# Nanobody variants against a Bacillales LysR regulator

The starting design is a 119-residue nanobody modelled against a LysR family transcriptional regulator from Bacillales, whose sequence here may cover only one domain. All structures and binding changes come from a model's assessment of predicted interfaces, and none is measured.

Target: MEIKWLKTFIIAASYENFRQASEDLFLTQPAVSKHIQRLQQELGAELFKKKGKHIALTEAGRFFLPHAQKMVRAYEEGVGNFKLWKQGYNRKLTISES

Starting nanobody: QVQLQESGGGLVQAGGSLRLSCAASGSIFKELNIGWYRQAPGKLRELVAAIDTDDDAMYADSVKGRFTISRDNAKNTVYLQMNSLKAEDTAVYYCNARLVVSVRLARYWGQGTQVTVSS

Computed backbone of the complex, before any changes:
């Protein structure tokens, strides 16, 4: 599972329109569809359904959306906290060498 | 924060070529989708080309076949190769980055670089 697939899903869900999501993300529409398809394959469920000219979340999509948001936030916090820890660790090494 | 710095603009004869560069600061370059907009005097800013983190590119119809966007992750830089330039390509070209932060889309702009195509 890739964080970029989750990010694409979150943005696509907010617009309910793959064309608008692709334009704002700087992705082609096939790339948006590919990210969503790979995410759906991983979960074993469809997250969107066709609704006229637009798309809408399925029941599975509505259920998963808050979980996708949590996963993205946890990823960002983990990476960010690790960078801060690494900065402090590198400062300790520099001070001890002097 | 992401800072974007464009370079490579200038004056060129019609039919000529230029290569624009967009250098991104910060450690998150490989998470950015990056595009080029242009704005001619008195016109609306328009998307010219964009490239995602998988190197999939998109182009405005007016530049397809003449412009190529590419990404060099080692240099944290996106390039726009502009060939067969026309007078109507004259504009300020802006680099723009898109990043999903938590649940929203963040946008970052460079300062712009002037491209002038003389006939």
């Amino acid at each position: 599972m890739e964080i970029k697939w989750l990010k694409t899903f979150i943005i696509a869900a907010s617009y309910e329109n793959f064309r608008q999501a692709s334009e704002d993300l700087f992705l082609t529409q096939p790339a948006v569809s590919k990210h969503i398809q790979r995410l759906q394959q991983e979960l074993g469920a469809e997250l969107f359904k066709k609704k006229g000219k637009h798309i809408a979340l399925t029941e599975a999509g509505r259920f998963f959306l808050p979980h996708a948001q949590k996963m993205v936030r946890a990823y960002e916090e983990g990476v960010g906290n690790f960078k801060l820890w690494k900065q402090g660790y590198n400062r300790k090494l520099t001070i001890s060498e002097s | 924060q992401v800072q974007l710095q464009e370079s490579g603009g200038g004056l060129v004869q019609a039919g000529g070529s230029l290569r624009l560069s967009c250098a991104a600061s910060g450690s998150i370059f490989k998470e950015l989708n990056i595009g080029w907009y242009r704005q001619a005097p008195g016109k609306l800013r328009e998307l010219v080309a964009a490239i995602d983190t998988d190197d999939d590119a998109m182009y405005a119809d007016s530049v397809k076949g003449r412009f190529t966007i590419s990404r060099d992750n080692a240099k944290n830089t996106v390039y726009l190769q502009m060939n067969s330039l026309k007078a109507e390509d004259t504009a300020v070209y802006y680099c723009n980055a898109r990043l999903v932060v938590s649940v929203r889309l963040a946008r970052y702009w460079g300062q712009g670089t002037q491209v002038t195509v003389s006939s």

Numbering runs sequentially along each chain and follows no antibody scheme. The target's Phe26, in a loop, lies against the nanobody's Asn33 in CDR1, framework Tyr37 and Leu47, Ala50 and Met58 in CDR2, and Asn96 and Arg98 in CDR3. The rest of CDR3 reaches across the target's helices. The nanobody's Glu31, Asp54, Asp56 and Arg107 form salt bridges with the target's Lys7, Lys4, Lys34 and Asp24, respectively.

Every mutation is in the nanobody. Each variant is built on and compared with the template, meaning the best design so far.

## Asparagine in place of Ser27, aspartate of Asn33, tyrosine of Arg98, alanine of Leu105

Predicted affinity is far lower, and the model finds no reliable pose. In the template, Asn33 and Arg98 hydrogen-bond to the target's backbone at Leu25 and Asp24 while flanking its Phe26. Aspartate lacks asparagine's donor group and tyrosine lacks arginine's charge, so either could unsettle this loop contact, though neither is tested alone.

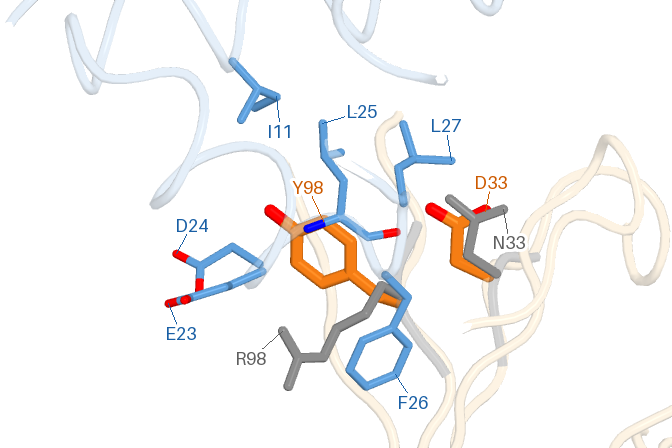
Tyr98 and Asp33 overlaid on the template pose near target Asp24, Leu25 and Phe26, with old side chains gray, new ones orange and target residues blue. Only one of the repeated predictions is pictured each time, with dashes for its possible hydrogen bonds; the text counts only contacts that most of the models share.

## Threonine in place of Ser27, tyrosine of Asn33, threonine of Ile34, serine of Asp52

This set is predicted to be harmful, leaving the binding mode uncertain. Ser27 normally hydrogen-bonds to the target's Lys83, Asp52 rests against its Leu27, and Ile34 only grazes its Phe26. A bulky ring at 33 may be unable to reproduce the amide's backbone bond, but any of the four could contribute.

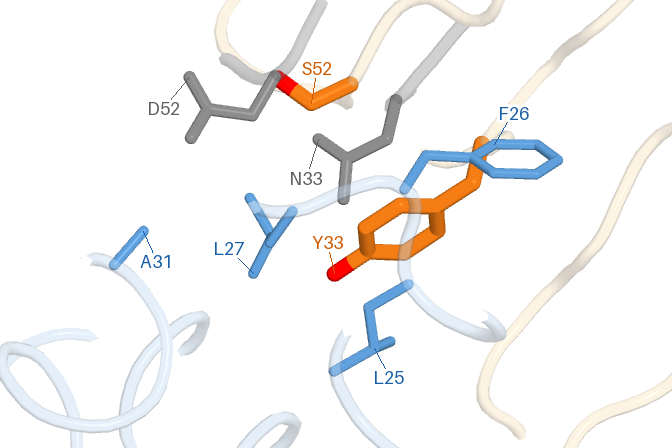
Tyr33 and Ser52 beside target Leu25, Phe26 and Leu27.

## Isoleucine in place of Asn33, valine of Leu105

By the model, this variant is much less likely to bind, and it has no dependable placement. Isoleucine cannot make the side-chain hydrogen bond to the target's Leu25, and valine shortens the residue lying against its Asp24. Extra hydrophobicity beside the target's Phe26 apparently does not compensate.

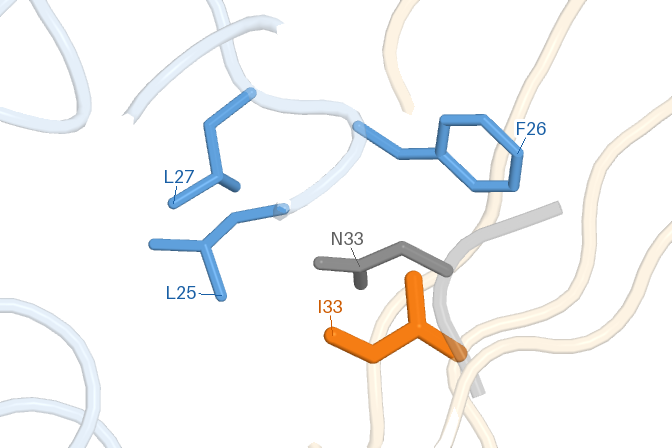
Ile33 with target Leu25, Phe26 and Leu27.

## Valine in place of Asn33, isoleucine of Asp52, valine of Met58, lysine of Val101

The prediction is strongly harmful, with no trustworthy complex. Three β-branched side chains replace residues that touch the target's Phe26 or Leu27, and may fit there less readily. Lysine at 101 could in principle pair with the target's nearby Glu76, but nothing shows that it does.

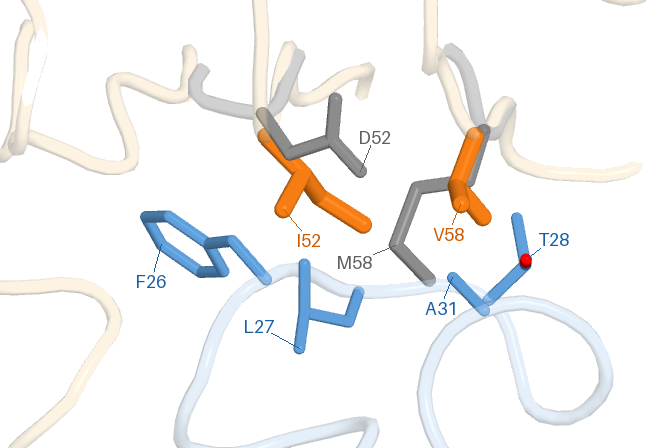
Val58 and Ile52 overlaid on the template pose near target Phe26, Leu27 and Thr28.

## Valine in place of Ile28, alanine of Asp52, alanine of Val103, lysine of Arg107

Predicted affinity is higher, and all four mutations enter the template. Ala103 keeps the contact with the target's Gln69 and adds its Ile10, suggesting that a smaller side chain settles closer to the helices. Lys107 preserves the salt bridge to the target's Asp24, and the nanobody's Arg98 gains one too.

Ala52 only brushes the target's Phe26 and Leu27, but removes a charge from beside those hydrophobic residues. Val28 makes no consistent contact, and Ser102 loses its side-chain bond to the target's Glu76. The credit belongs to the set as a whole.

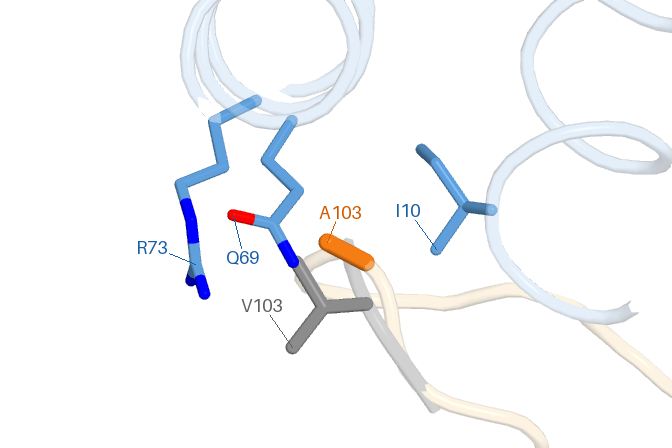
Alanine in place of Val103, with target Ile10, Gln69 and Arg73.

## Tyrosine in place of Asn33, tryptophan of Ala50, tryptophan of Asp54, valine of Ala103

These mutations are predicted to be very harmful, and no convincing pose emerges. Asn33 and Ala50 already touch the target's Phe26, so two large rings probably crowd it. Position 54, now only lightly touching the target's Lys4, also loses its complementary charge.

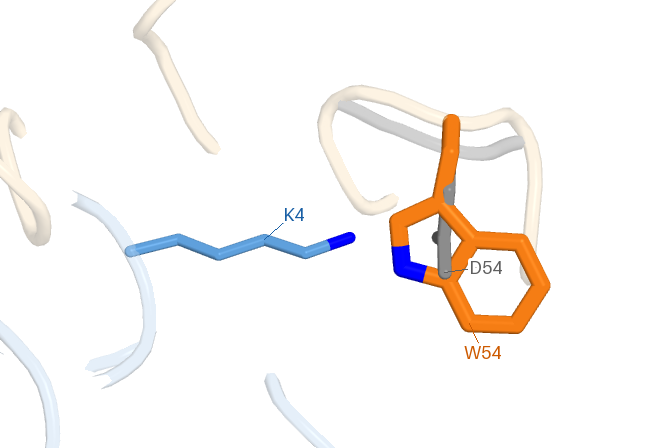
Trp54 overlaid on the template pose beside target Lys4.

## Asparagine in place of Asp56

This single mutation lowers predicted affinity. In the current template, CDR2's Asp56 just reaches the target's Thr28, whereas asparagine holds no lasting contact. So small a contact change explains little, but the similar size of the two residues suggests that the negative charge matters.

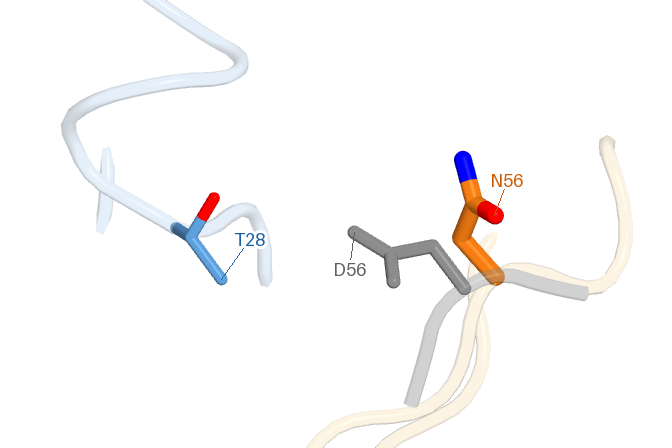
Asn56 and target Thr28.

## Asparagine in place of Ser27, aspartate of Asn33, serine of Ala52, tyrosine of Asp56

Binding becomes far less likely by the model, which cannot place the nanobody with confidence. Aspartate at 33 again removes the donor facing the target's Leu25 backbone and puts a charge beside its Phe26. Position 56 also loses its carboxylate, so there is more than one plausible cause.

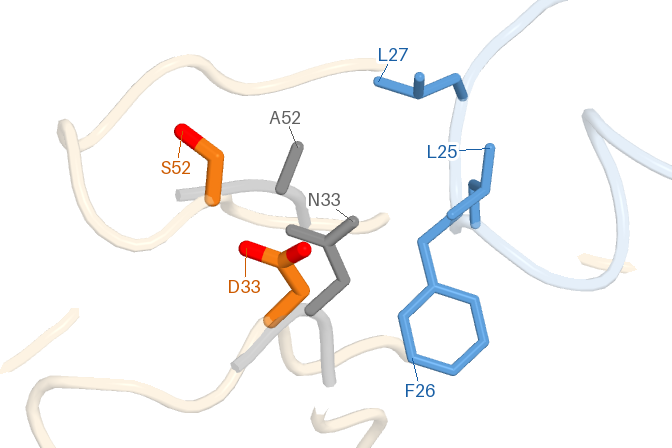
Asp33 and Ser52 near target Leu25, Phe26 and Leu27.

## Alanine in place of Val100

Predicted affinity drops sharply, and the pose is no longer reliable. CDR3's Val100 sits against the target's Lys7 and Ile11, and its backbone hydrogen-bonds to that lysine. Alanine retains the backbone groups, so the likely cause is the loss of two methyl groups covering this helical surface.

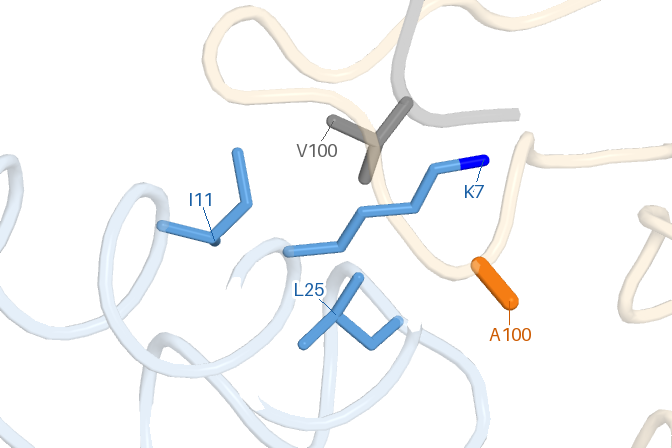
Ala100 overlaid on the template pose with target Lys7, Ile11 and Leu25.

## Phenylalanine in place of Gly35, glycine of Asp54, glycine of Val101, alanine of Ser102

The model rates this variant as much less likely to bind and gives it no firm orientation. Gly35 lies at the edge of the target's Phe26, where a new ring may clash. Glycine at 101 could also loosen CDR3 just where the backbone of 102 bonds to the target's Glu76.

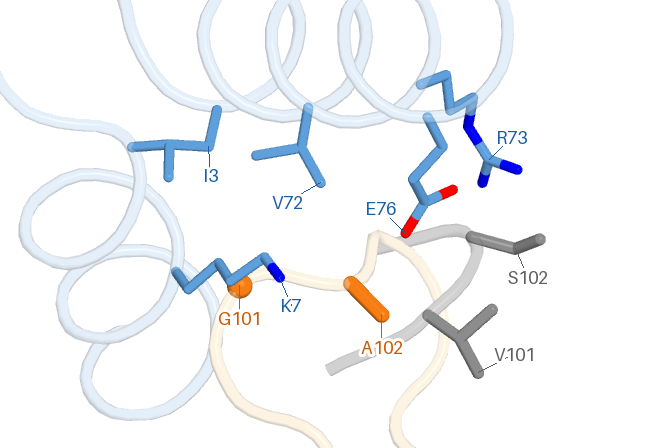
Ala102 and Gly101 overlaid on the template pose near target Val72, Arg73 and Glu76.

## Valine in place of Ala52, tyrosine of Asp56

Together these CDR2 mutations are predicted to be severely harmful, leaving no credible pose. Both enlarge residues that only skim the target's loop from Phe26 to Thr28. Crowding and the lost charge at 56 are both possible explanations.

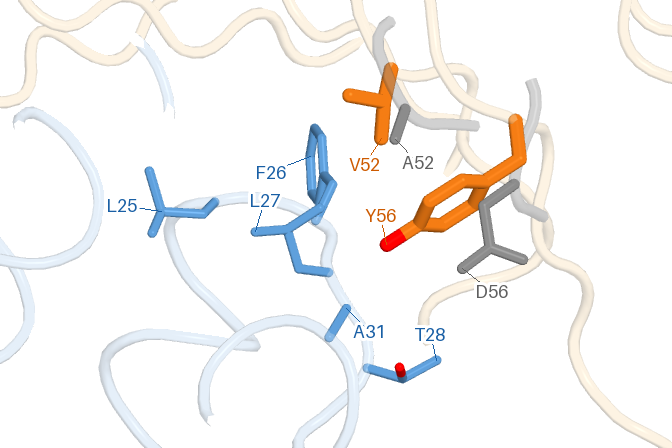
Val52 and Tyr56 with target Phe26, Leu27 and Thr28.

## Arginine in place of Leu105

Predicted affinity is much lower, with no well-defined complex. CDR3's Leu105 rests on the target's Asp24, which might seem to invite a positive charge. However, the nanobody's Arg98 and Lys107 already pair with that aspartate, so a third cation may repel them while sacrificing leucine's nonpolar packing.

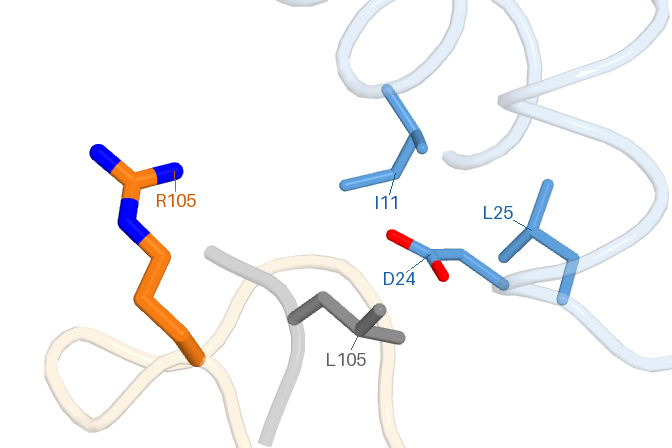
Arg105 overlaid on the template pose near target Ile11, Asp24 and Leu25.

## Asparagine in place of Ser27, aspartate of Glu31, glutamate of Asp54, serine of Ala103

The combination is predicted to be harmless but no improvement, and the template stays. The longer Glu54 forms a salt bridge with the target's Lys4 and a hydrogen bond with its His35, while Asn27 still bonds to its Lys83, now through backbone.

In exchange, the shorter Asp31 loses the bridge to the target's Lys7, Ser103 loses its Ile10, and the nanobody's Asn96 comes off its Phe26. The gains and losses plausibly cancel.

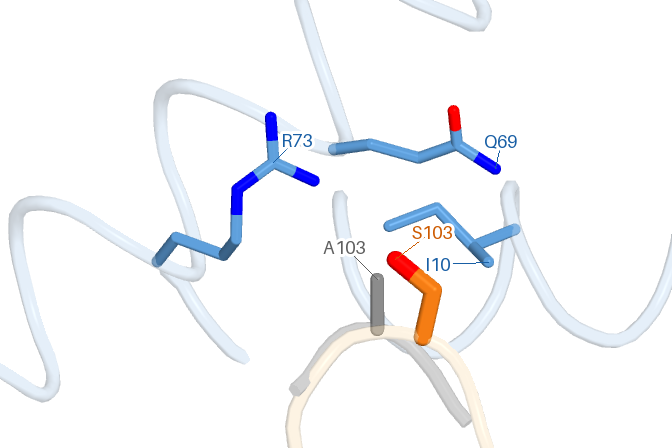
Ser103 with target Ile10, Gln69 and Arg73.

## Valine in place of Ala52

On its own, this mutation is predicted to be very harmful, and the model cannot settle on a pose. It is therefore enough to account for the earlier result with tyrosine at 56. Alanine only brushes the target's Phe26 and Leu27, yet the starting aspartate fits here too, so valine's branching close to the backbone may matter more than its volume.

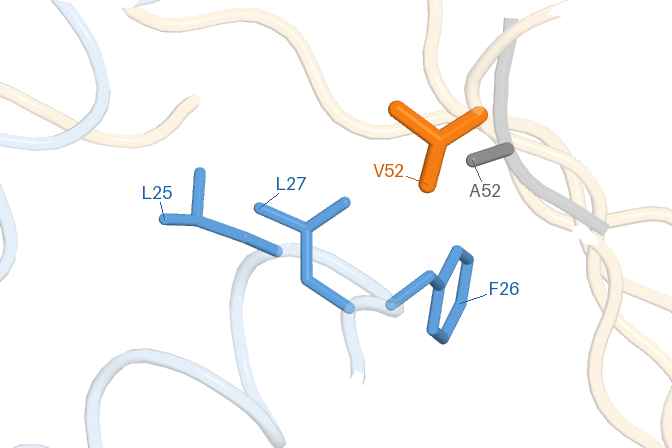
Val52 beside target Leu25, Phe26 and Leu27.

## Isoleucine in place of Val28, glycine of Ala103, leucine of Arg104, arginine of Lys107

This variant is less likely to bind, by the model. Gly103 gives up alanine's packing against the target's Ile10 and Gln69, keeping only faint contact with its Ile10 and Ile11. The other three positions contact the target much as before, and Ser102 regains its side-chain bond to the target's Glu76. The missing methyl group is the most visible explanation, though it is not isolated.

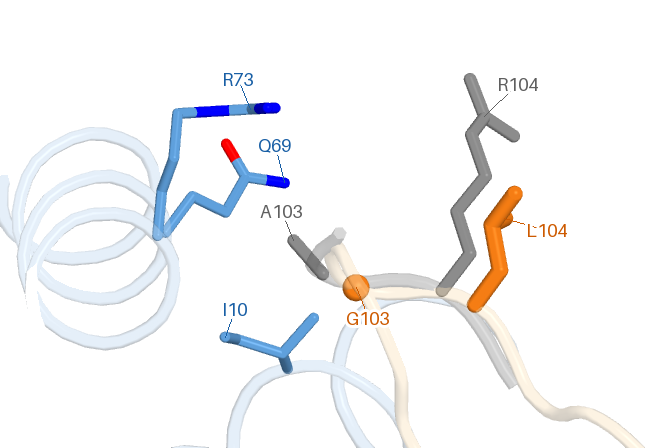
Gly103 and Leu104 with target Ile10, Gln69 and Arg73.

## Threonine in place of Ser27, aspartate of Glu31, asparagine of Arg98, valine of Ala103

Predicted affinity falls steeply, and the placement becomes uncertain. Arg98 binds both the backbone and the carboxylate of the target's Asp24 and lies against its Phe26. Short, neutral asparagine is unlikely to do all three. It is the leading suspect, since Asp31 and Val103 each appear in designs that hold a pose.

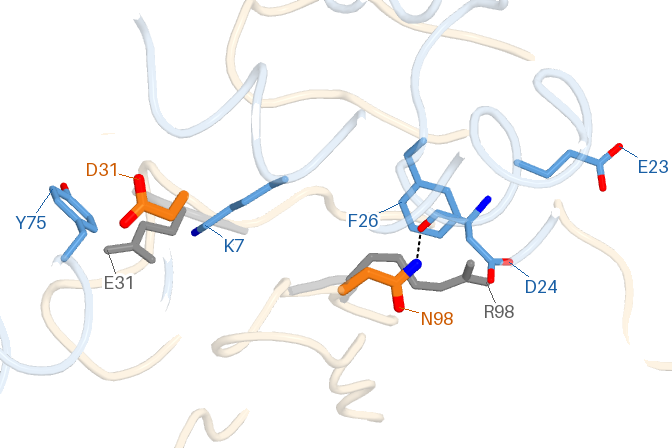
Asn98 and Asp31 near target Lys7, Asp24 and Phe26.

## Glutamine in place of Glu31, alanine of Gly35, aspartate of Ser102, isoleucine of Arg104

The predicted effect is strongly harmful, with no secure binding mode. Glutamine cannot keep the salt bridge to the target's Lys7, and Asp102 brings a negative charge toward its Glu76. Alanine at 35 may also crowd its Phe26, and these effects cannot be separated.

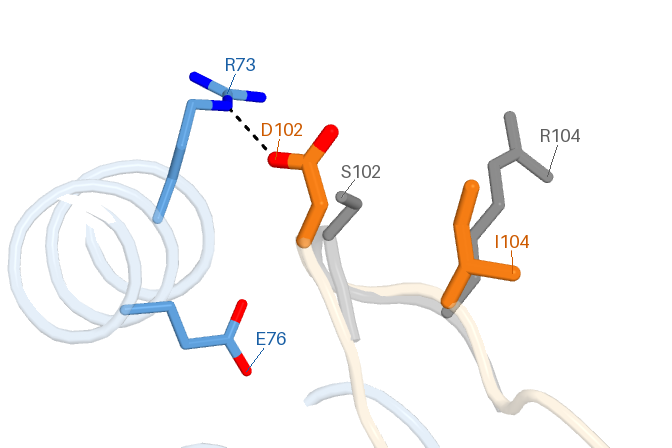
Asp102 and Ile104 with target Arg73 and Glu76.

## Isoleucine in place of Val101, asparagine of Ser102

This CDR3 pair is predicted to be helpful and is carried into the template. Ile101 grazes the target's Glu76 as valine does, and Asn102 retains the backbone hydrogen bond to it. The unchanged contacts do not explain the gain, and neither mutation can be credited alone.

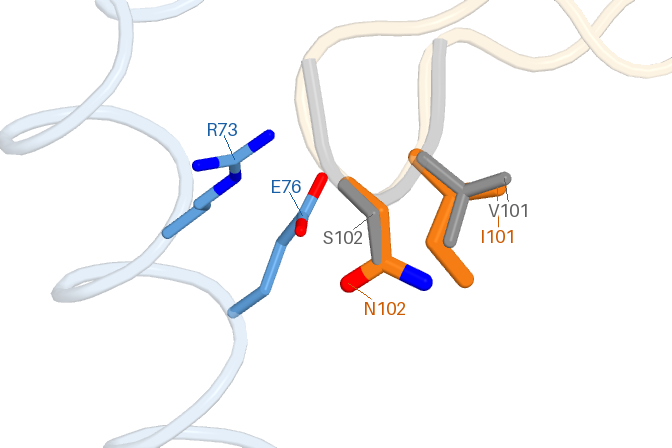
Asn102 and Ile101 beside target Arg73 and Glu76.

## Serine in place of Asn96

Predicted affinity is higher, and this variant becomes the template. Serine still touches the target's Phe26, but the surrounding contacts shift. The nanobody's Arg98 packs more fully against the target's Asp24 and Leu25 while losing its salt bridge, and Asn102 gains a hydrogen bond to the target's Arg73. Met58 lets go of the target's Leu27 and Thr28. The smaller side chain may allow the loop to seat differently.

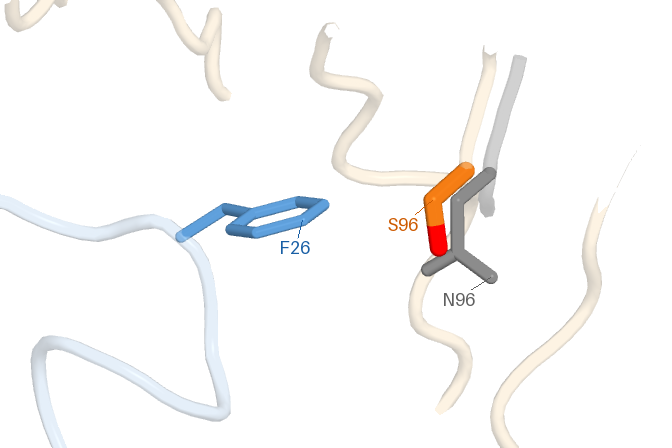
Ser96 against target Phe26.

## The resulting design

The Ser96 variant is the best overall, with a confidently modelled interface and far higher predicted affinity than the start. It carries Val28, Ala52, Ser96, Ile101, Asn102, Ala103 and Lys107.

Final nanobody: QVQLQESGGGLVQAGGSLRLSCAASGSVFKELNIGWYRQAPGKLRELVAAIATDDDAMYADSVKGRFTISRDNAKNTVYLQMNSLKAEDTAVYYCSARLVINARLAKYWGQGTQVTVSS

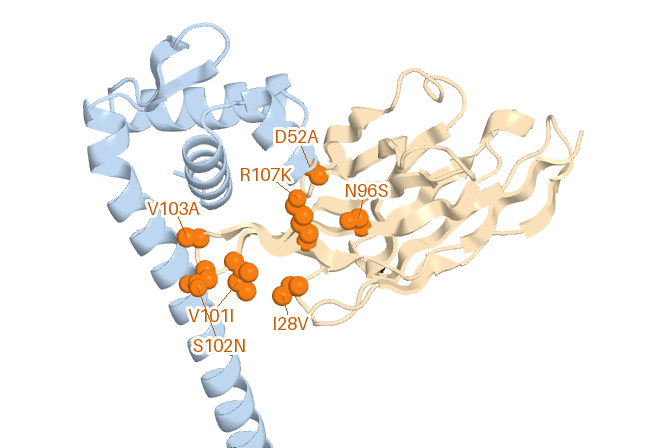
The whole final complex, with the target pale blue, the nanobody pale orange and side chains that differ from the start as orange spheres.

## What the predictions favor

The predictions favor enclosing the target's Phe26 with the nanobody's Tyr37, Leu47, Ala50, Met58 and a small Ser96. Asn33 and Arg98 add hydrogen bonds to the neighboring target backbone. Every variant replacing either fares worse, although always with other mutations present.

On the helices, the model prefers Val100 over the target's Lys7 and Ile11, Ala103 against its Ile10 and Gln69, and neutral, polar Asn102 by its Arg73 and Glu76. The target's Asp24 suits nonpolar Leu105 alongside positive Lys107. Acidic residues at 54 and 56 suit the target's Lys4 and Thr28, which they meet in the final model through a salt bridge and a hydrogen bond.

The clearest things to avoid, each predicted to be harmful alone, are valine at 52, asparagine at 56, alanine at 100 and arginine at 105. Combined mutations also argue, less directly, against new aromatic bulk around the target's Phe26.